# Nanobody recognition of a spore coat protein

The target is a spore coat protein from Bacillota.

Target sequence: MMQLTEMELMHLGEQLRAEALAIAKYATCAQQSTDPKLQQMYSRIADRHRSHYETLLRNVQNLAPQRQF

Starting nanobody, numbered sequentially along the chain: EVQLVESGGGLVQPGGSLRLSCAASGFIFSDYLMSWVRQAPGKGLEWVATIFDILGRTDYVDSVKGRFTISRDNAKKSLYLQMNSLRAEDTAVYYCAAIDLRNSSGGTAPMYRGQGTLVTVSS

Computed backbone of the complex, before any changes:
């Protein structure tokens, strides 16, 4: 099993933060929008980022179980 | 069902401070992305701050950086926003927001909000 360096762990943590931030911002955009098609578009974008977040978190947990909670 | 109740708003002079609280129930607190959003009179909804409990990291909209601090208490299922050096532009209804981080295949990406708490910054 490949091990991650401290720098790689910090970088992956920043990627998780970026995905989480995108989720929050697009979900806010969806609630601000009055056009149902735009609301759906923003919600789908937020869902895509949520899927990326979960996939990335799962992979980080598999590669560095002692370092990631 | 998700329940969020904000409190701590009020009238304060410019330069003053307030601490907002949000009591959460009806969900596993760590499964949700917790944020503060606000709506100024006659304006749209604006994201303010997000806290990521897993890594303890926070992010803020640029206009509040250095003045606002988001925090959480997992034992009390509570979210907080410490607001310092308040300005008239911070006048808004503040909402605690929760977004489900679990992978859901069947719906929109819902953001749950409470009823909000009014913060008025005026001389």
């Amino acid at each position: 099993m490949m091990q991650l360096t401290e720098m790689e762990l910090m970088h992956l943590g920043e990627q998780l933060r970026a995905e989480a931030l995108a989720i929050a911002k697009y979900a806010t955009c969806a609630q601000q929008s009055t056009d149902p098609k735009l609301q759906q578009m923003y919600s789908r974008i937020a869902d895509r980022h949520r899927s990326h977040y979960e996939t990335l978190l799962r992979n980080v947990q598999n590669l560095a179980p002692q370092r990631q909670f | 069902e998700v329940q969020l109740v904000e409190s701590g708003g009020g009238l304060v002079q410019p330069g003053g401070s307030l601490r907002l609280s949000c009591a959460a129930s009806g969900f596993i607190f760590s499964d949700y992305l917790m944020s503060w959003v606000r709506q100024a009179p006659g304006k749209g909804l604006e994201w303010v701050a997000t806290i990521f409990d897993i890594l303890g990291r926070t992010d803020y909209v640029d206009s509040v950086k250095g003045r606002f601090t988001i925090s959480r208490d997992n034992a009390k299922k509570s979210l907080y926003l410490q607001m310092n050096s308040l300005r008239a532009e911070d006048t808004a209804v503040y909402y605690c927001a929760a977004i489900d981080l679990r992978n859901s295949s069947g719906g929109t990406a819902p953001m749950y909000r409470g009823q909000g708490t009014l913060v008025t910054v005026s001389s």

All structures and binding outcomes described here are computed predictions, not measurements.

## 1. Position 108

Here the binder carries valine in place of Thr108 and is predicted to match the starting design, which remains the reference. In the CDR3 loop, threonine grazes target Ser43, Asp47 and Arg50, while valine grazes only Ser43. The hydroxyl apparently contributes little.

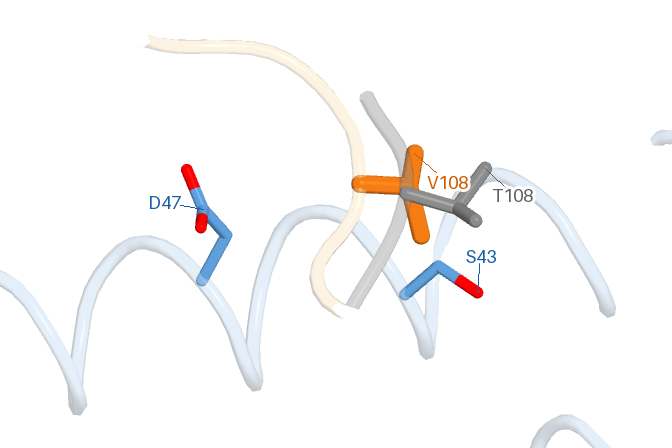
Valine replacing Thr108 near target Ser43 and Asp47, with the old side chain gray, the new orange and target residues blue. Each close-up shows one of several predicted models, with close polar atoms joined by dashes; the description keeps to bonds found in a majority of the models.

## 2. Positions 103 and 109

Proline in place of Asn103 and isoleucine in place of Ala109 make a predicted tighter binder, which becomes the reference. Within CDR3, proline rests against target Glu54, which asparagine only brushes. Isoleucine keeps alanine's contacts with target Ser43, Ala46 and Asp47, reaches Arg50 and adds a backbone hydrogen bond to Ser43. Fuller coverage of the helix may explain the gain, but neither change is tested alone.

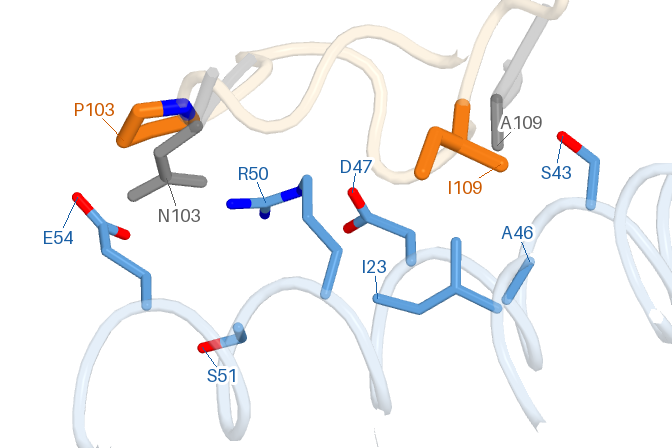
Proline 103 and isoleucine 109 with target Ser43, Ala46, Asp47, Arg50 and Glu54.

## 3. Positions 54 and 55

The expectation is that tryptophan in place of Ile54 and lysine in place of Leu55 leave binding about unchanged, so the reference stays. In CDR2, tryptophan retains target Leu16 and Phe69 and adds Leu57 and Val60. Lysine trades contact with target Leu9 for a place near the similarly charged Arg67. Repulsion may offset the extra nonpolar contact.

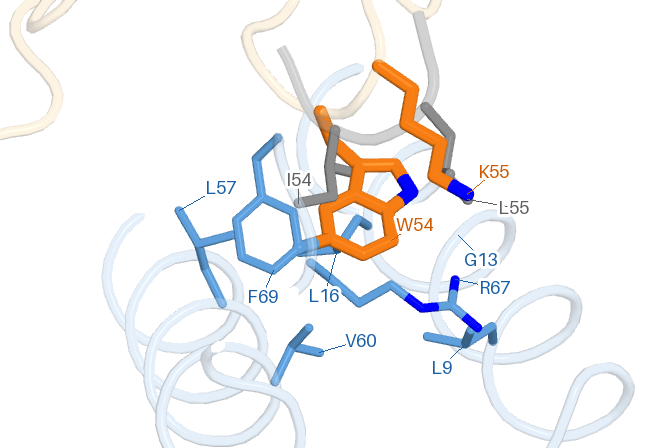
Tryptophan 54 and lysine 55 with target Leu16, Leu57, Val60, Arg67 and Phe69.

## 4. Positions 101 and 108

The variant with valine in place of Leu101 and alanine in place of Thr108 is expected to bind less tightly than the reference and is dropped. Valine keeps leucine's contact with target Tyr53 and adds Ile23 and Arg50. Threonine now lies against target Ser43 and Arg44, whereas alanine only skims Ser43. Either shortened CDR3 side chain could be responsible, and more neighbors need not mean a better fit.

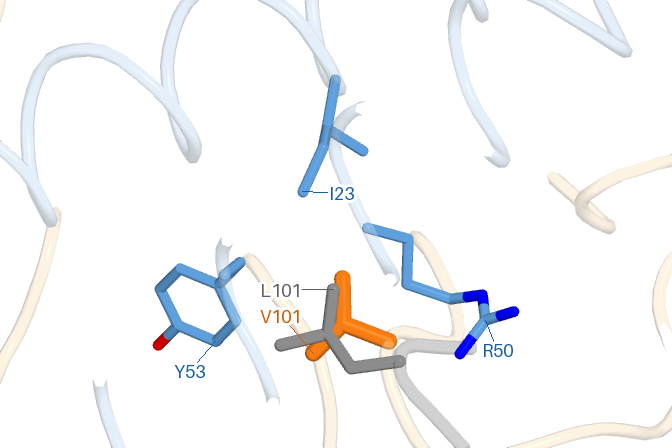
Valine replacing Leu101 beside target Ile23, Arg50 and Tyr53.

## 5. Positions 99 and 101

If the binder acquires phenylalanine in place of Ile99 and glycine in place of Leu101, the modelled complex is far less stable, and the reference stands. Ile99 normally covers target Ile23, Ala24 and Ala27, and Leu101 meets target Tyr53. The variant cannot be placed reliably, so crowding by the ring and loosening of CDR3 by glycine remain conjectures.

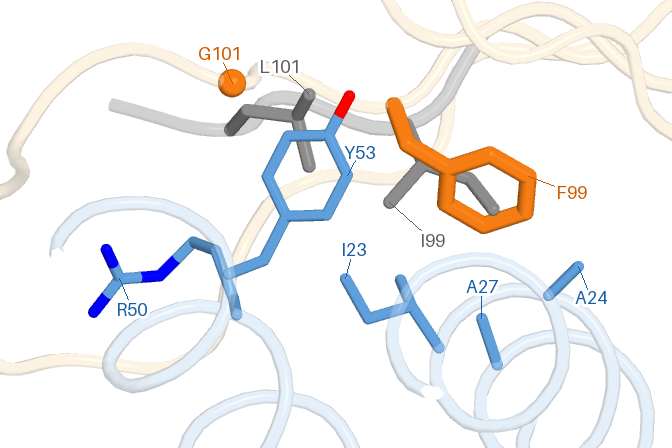
Phenylalanine 99 and glycine 101 laid onto the earlier pose, near target Ile23, Ala24, Ala27 and Tyr53.

## 6. Positions 57 and 106

Carrying glutamine in place of Arg57 and serine in place of Gly106, the binder is predicted to match the reference, and neither change is kept. The CDR2 arginine touches target Gly13 and hydrogen-bonds to its backbone, while glutamine only grazes Gly13 and Arg17. Neither residue at CDR3 position 106 makes lasting contact. Binder Leu55 gains target Phe69, perhaps compensating.

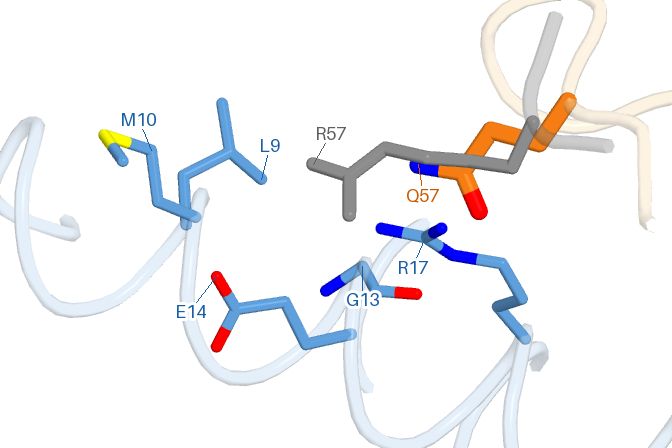
Glutamine replacing Arg57 near target Gly13, Glu14 and Arg17.

## 7. Positions 50 and 54

Valines in place of Thr50 and Ile54 make a predicted tighter binder, the new reference. In CDR2, Val50 settles against target Ala24, which threonine hardly reaches. Val54 gives up isoleucine's packing with target Leu16 and Phe69, only brushing Gln68 and Phe69. Binder Phe52 gains packing and a backbone hydrogen bond with target Tyr53. Exchanging a hydroxyl for a methyl plausibly suits the alanine, although the two changes are not separated.

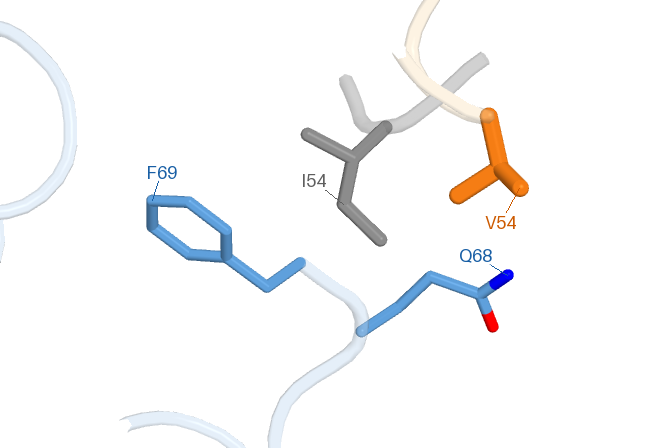
Valine replacing Ile54 near target Gln68 and Phe69, with the old binder laid onto the new pose.

## 8. Position 52

The variant with threonine in place of Phe52 is expected to bind more tightly and becomes the reference. The CDR2 phenylalanine contacts target Leu16, Arg17, Ala20 and Tyr53; threonine keeps only Tyr53. However, binder Val50 gains target Ala20, binder Val54 gains target Leu57, and binder Arg57 exchanges target Phe69 for Gly13. Removing the ring may let its neighbors sit closer to the helices.

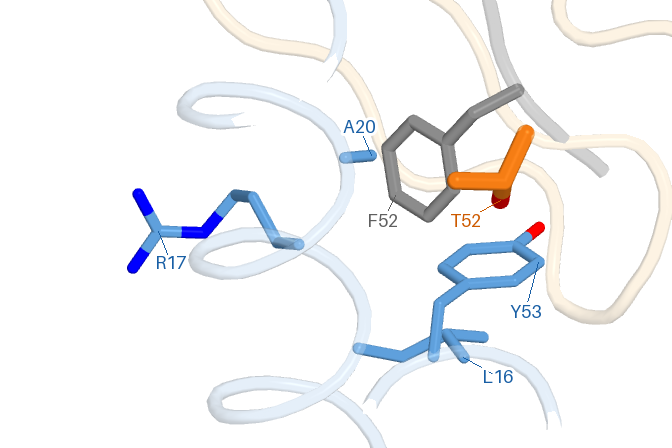
Threonine replacing Phe52 among target Leu16, Arg17, Ala20 and Tyr53.

## 9. Position 53

If the binder acquires proline in place of Asp53, the modelled complex is less stable, and the change is discarded. Aspartate lightly touches target Tyr53 and Phe69, proline only Tyr53. Binder Val54 loses target Leu57 and binder Asp59 loses packing with target Arg17, although framework Leu45 gains target Gln32. Proline's constrained backbone may distort CDR2.

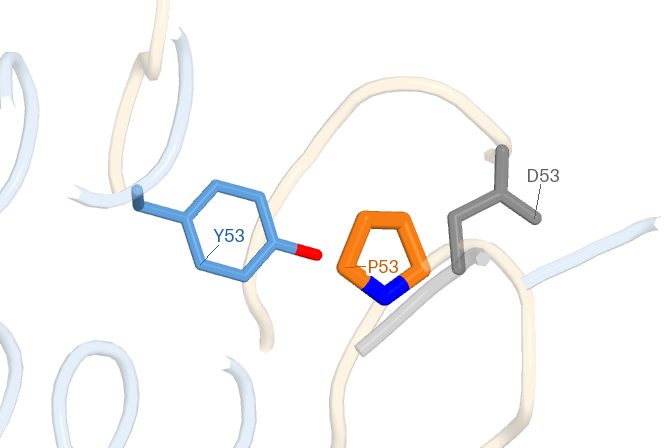
Proline replacing Asp53 beside target Tyr53.

## 10. Position 58

Carrying serine in place of Thr58, the binder is predicted to equal the reference, which is retained. Both CDR2 residues merely skim target Arg17, so threonine's methyl group seems dispensable.

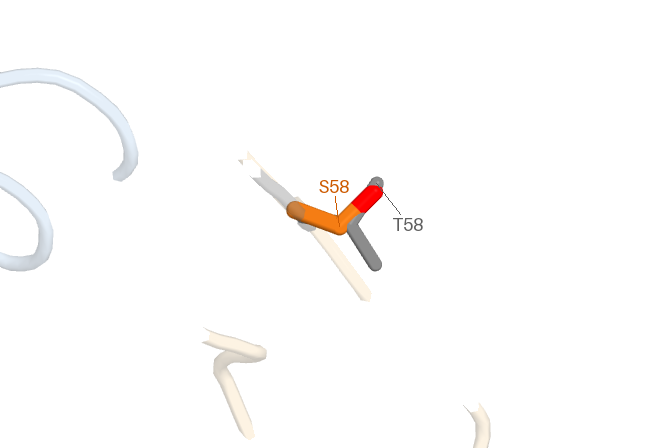
Serine replacing Thr58, with no target residue close enough to draw.

## 11. Positions 57 and 101

Tyrosine in place of Arg57 and proline in place of Leu101 make a predicted looser binder and are not kept. Tyrosine retains target Gly13 and Arg17 and adds Leu16. Proline keeps target Tyr53 but loses packing and a backbone hydrogen bond with Arg50. Despite new hydrogen bonds from binder Asp53 and Asp100, Val50 loses target Ala20, and Ile99 loses target Ile23 and Ala27. This thinner nonpolar packing may outweigh the gains.

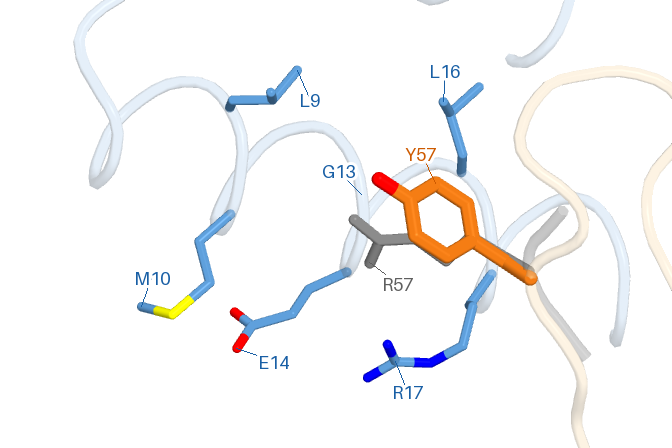
Tyrosine replacing Arg57 near target Gly13, Leu16 and Arg17.

## 12. Positions 54 and 99

The variant with leucine in place of Val54 and tryptophan in place of Ile99 is expected to bind far less tightly, so the reference stays. Leucine keeps target Leu57 and trades Phe69 for Val60 and Gln61. Tryptophan keeps target Ala27 but leaves Ile23 and Ala24 for Gln31, while binder Thr108 and Ile109 lose target Ser43. Since position 54 tolerates bulk in trial 3, tryptophan displacing CDR3 is the likelier cause.

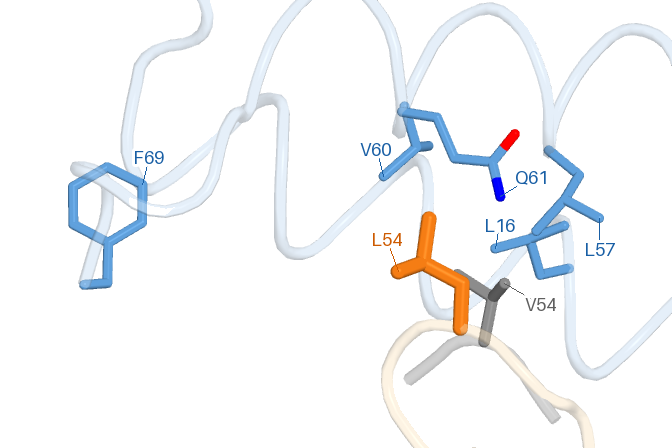
Leucine replacing Val54 among target Leu57, Val60, Gln61 and Phe69.

## 13. Positions 59 and 99

With serine in place of Asp59 and proline in place of Ile99, the modelled complex is far less stable, and both are dropped. In CDR2, serine keeps target Leu21 but forfeits the salt bridge and packing with Arg17. Proline retains target Ile23 and Ala24 but loses Ala27, and binder Leu101 releases target Arg50. Lost charge pairing and a reshaped CDR3 could both contribute.

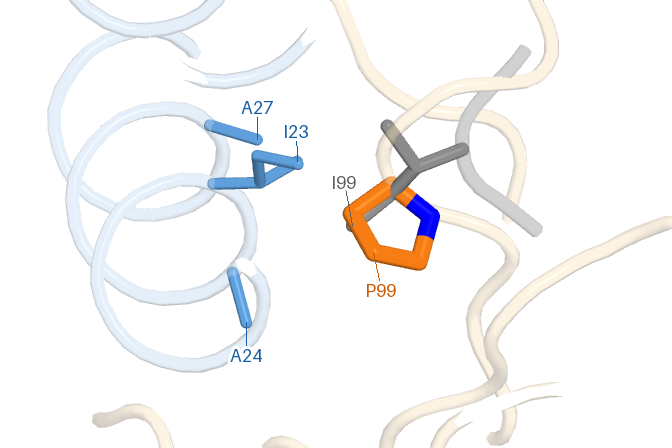
Proline replacing Ile99 against target Ile23, Ala24 and Ala27.

## 14. Positions 50 and 103

Carrying threonine in place of Val50 and lysine in place of Pro103, the binder is predicted to underperform the reference and is set aside. Threonine keeps target Ala24 but loses Ala20. Proline now just grazes target Arg50 and Glu54, lysine only Arg50. Binder Ile99 and Leu101 lose packing with target Ala24 and Arg50, respectively. Polarity beside the alanines or a more flexible CDR3 could explain the decline.

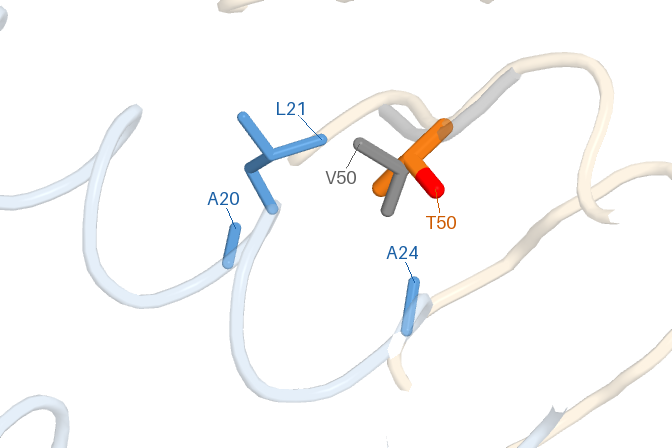
Threonine replacing Val50 near target Ala20, Leu21 and Ala24.

## 15. Positions 33 and 106

Tyrosine in place of Leu33 and aspartate in place of Gly106 make a far looser binder in the prediction, and neither is kept. In the reference, Leu33 of CDR1 covers target Ala20 and Ile23, and Gly106 forms a backbone hydrogen bond to target Arg44. The variant has no dependable bound structure, so contacts cannot explain the loss.

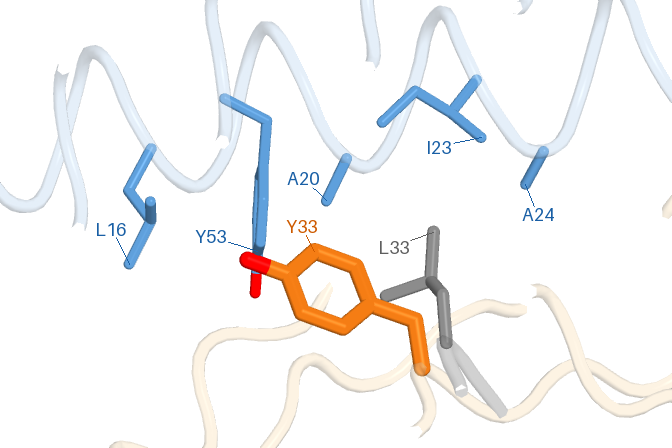
Tyrosine replacing Leu33, laid onto the earlier pose near target Ala20, Ile23 and Tyr53.

## 16. Positions 53 and 103

The variant with isoleucine in place of Asp53 and tryptophan in place of Pro103 is expected to bind less tightly, leaving the reference unchanged. Isoleucine turns a glancing contact with target Tyr53 into a backbone hydrogen bond, while tryptophan, like proline, scarcely reaches target Arg50. Binder Ile99 loses target Ala27, and binder Thr108 loses target Ser43. The added hydrophobic bulk may unsettle the loops without finding a surface to cover.

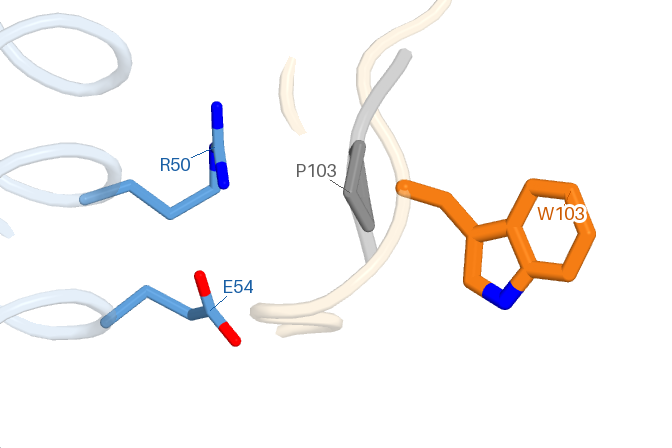
Tryptophan replacing Pro103 near target Arg50 and Glu54.

## What the target favors

The best design comes from trial 8 and carries Val50, Thr52, Val54, Pro103 and Ile109. It is predicted to bind far better than the start, with a confidently modelled interface.

Final sequence: EVQLVESGGGLVQPGGSLRLSCAASGFIFSDYLMSWVRQAPGKGLEWVAVITDVLGRTDYVDSVKGRFTISRDNAKKSLYLQMNSLRAEDTAVYYCAAIDLRPSSGGTIPMYRGQGTLVTVSS

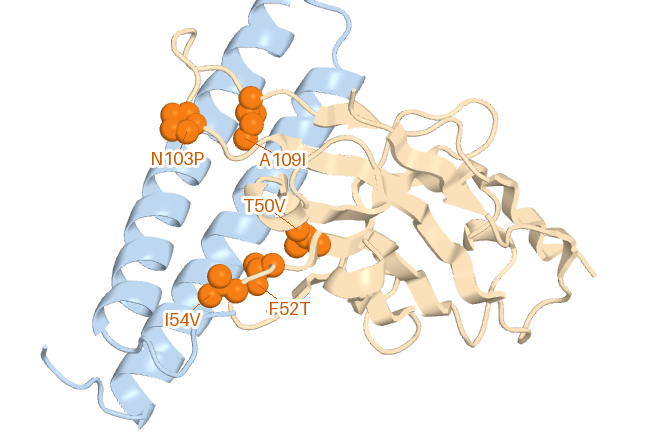
The final complex, with the target pale blue, the binder pale orange and changed side chains as orange spheres.

The predictions favor medium-sized aliphatic side chains, binder Leu33, Val50 and Ile99, over the target patch formed by Ala20, Ile23, Ala24 and Ala27. Binder Leu45, Trp47 and Met111 extend the packing along that helix. Threonine is preferred to phenylalanine at binder position 52, the only gain traced to a single change, and nearby Val54 meets target Leu57 and Phe69.

Along target Ser43 to Tyr53, the favored designs combine nonpolar packing and backbone hydrogen bonds from binder Leu101 and Ile109, with Pro103 perhaps steadying the loop. They also keep the salt bridge from binder Asp59 to target Arg17 and the hydrogen bond from binder Arg113 to target Gln31.

Conservative changes at binder positions 58 and 108 appear neutral. The predictions disfavor proline at 53 and, on evidence from paired changes only, aromatics at 33 or 99, proline at 99, and replacement of Val50, Asp59, Leu101 or Pro103.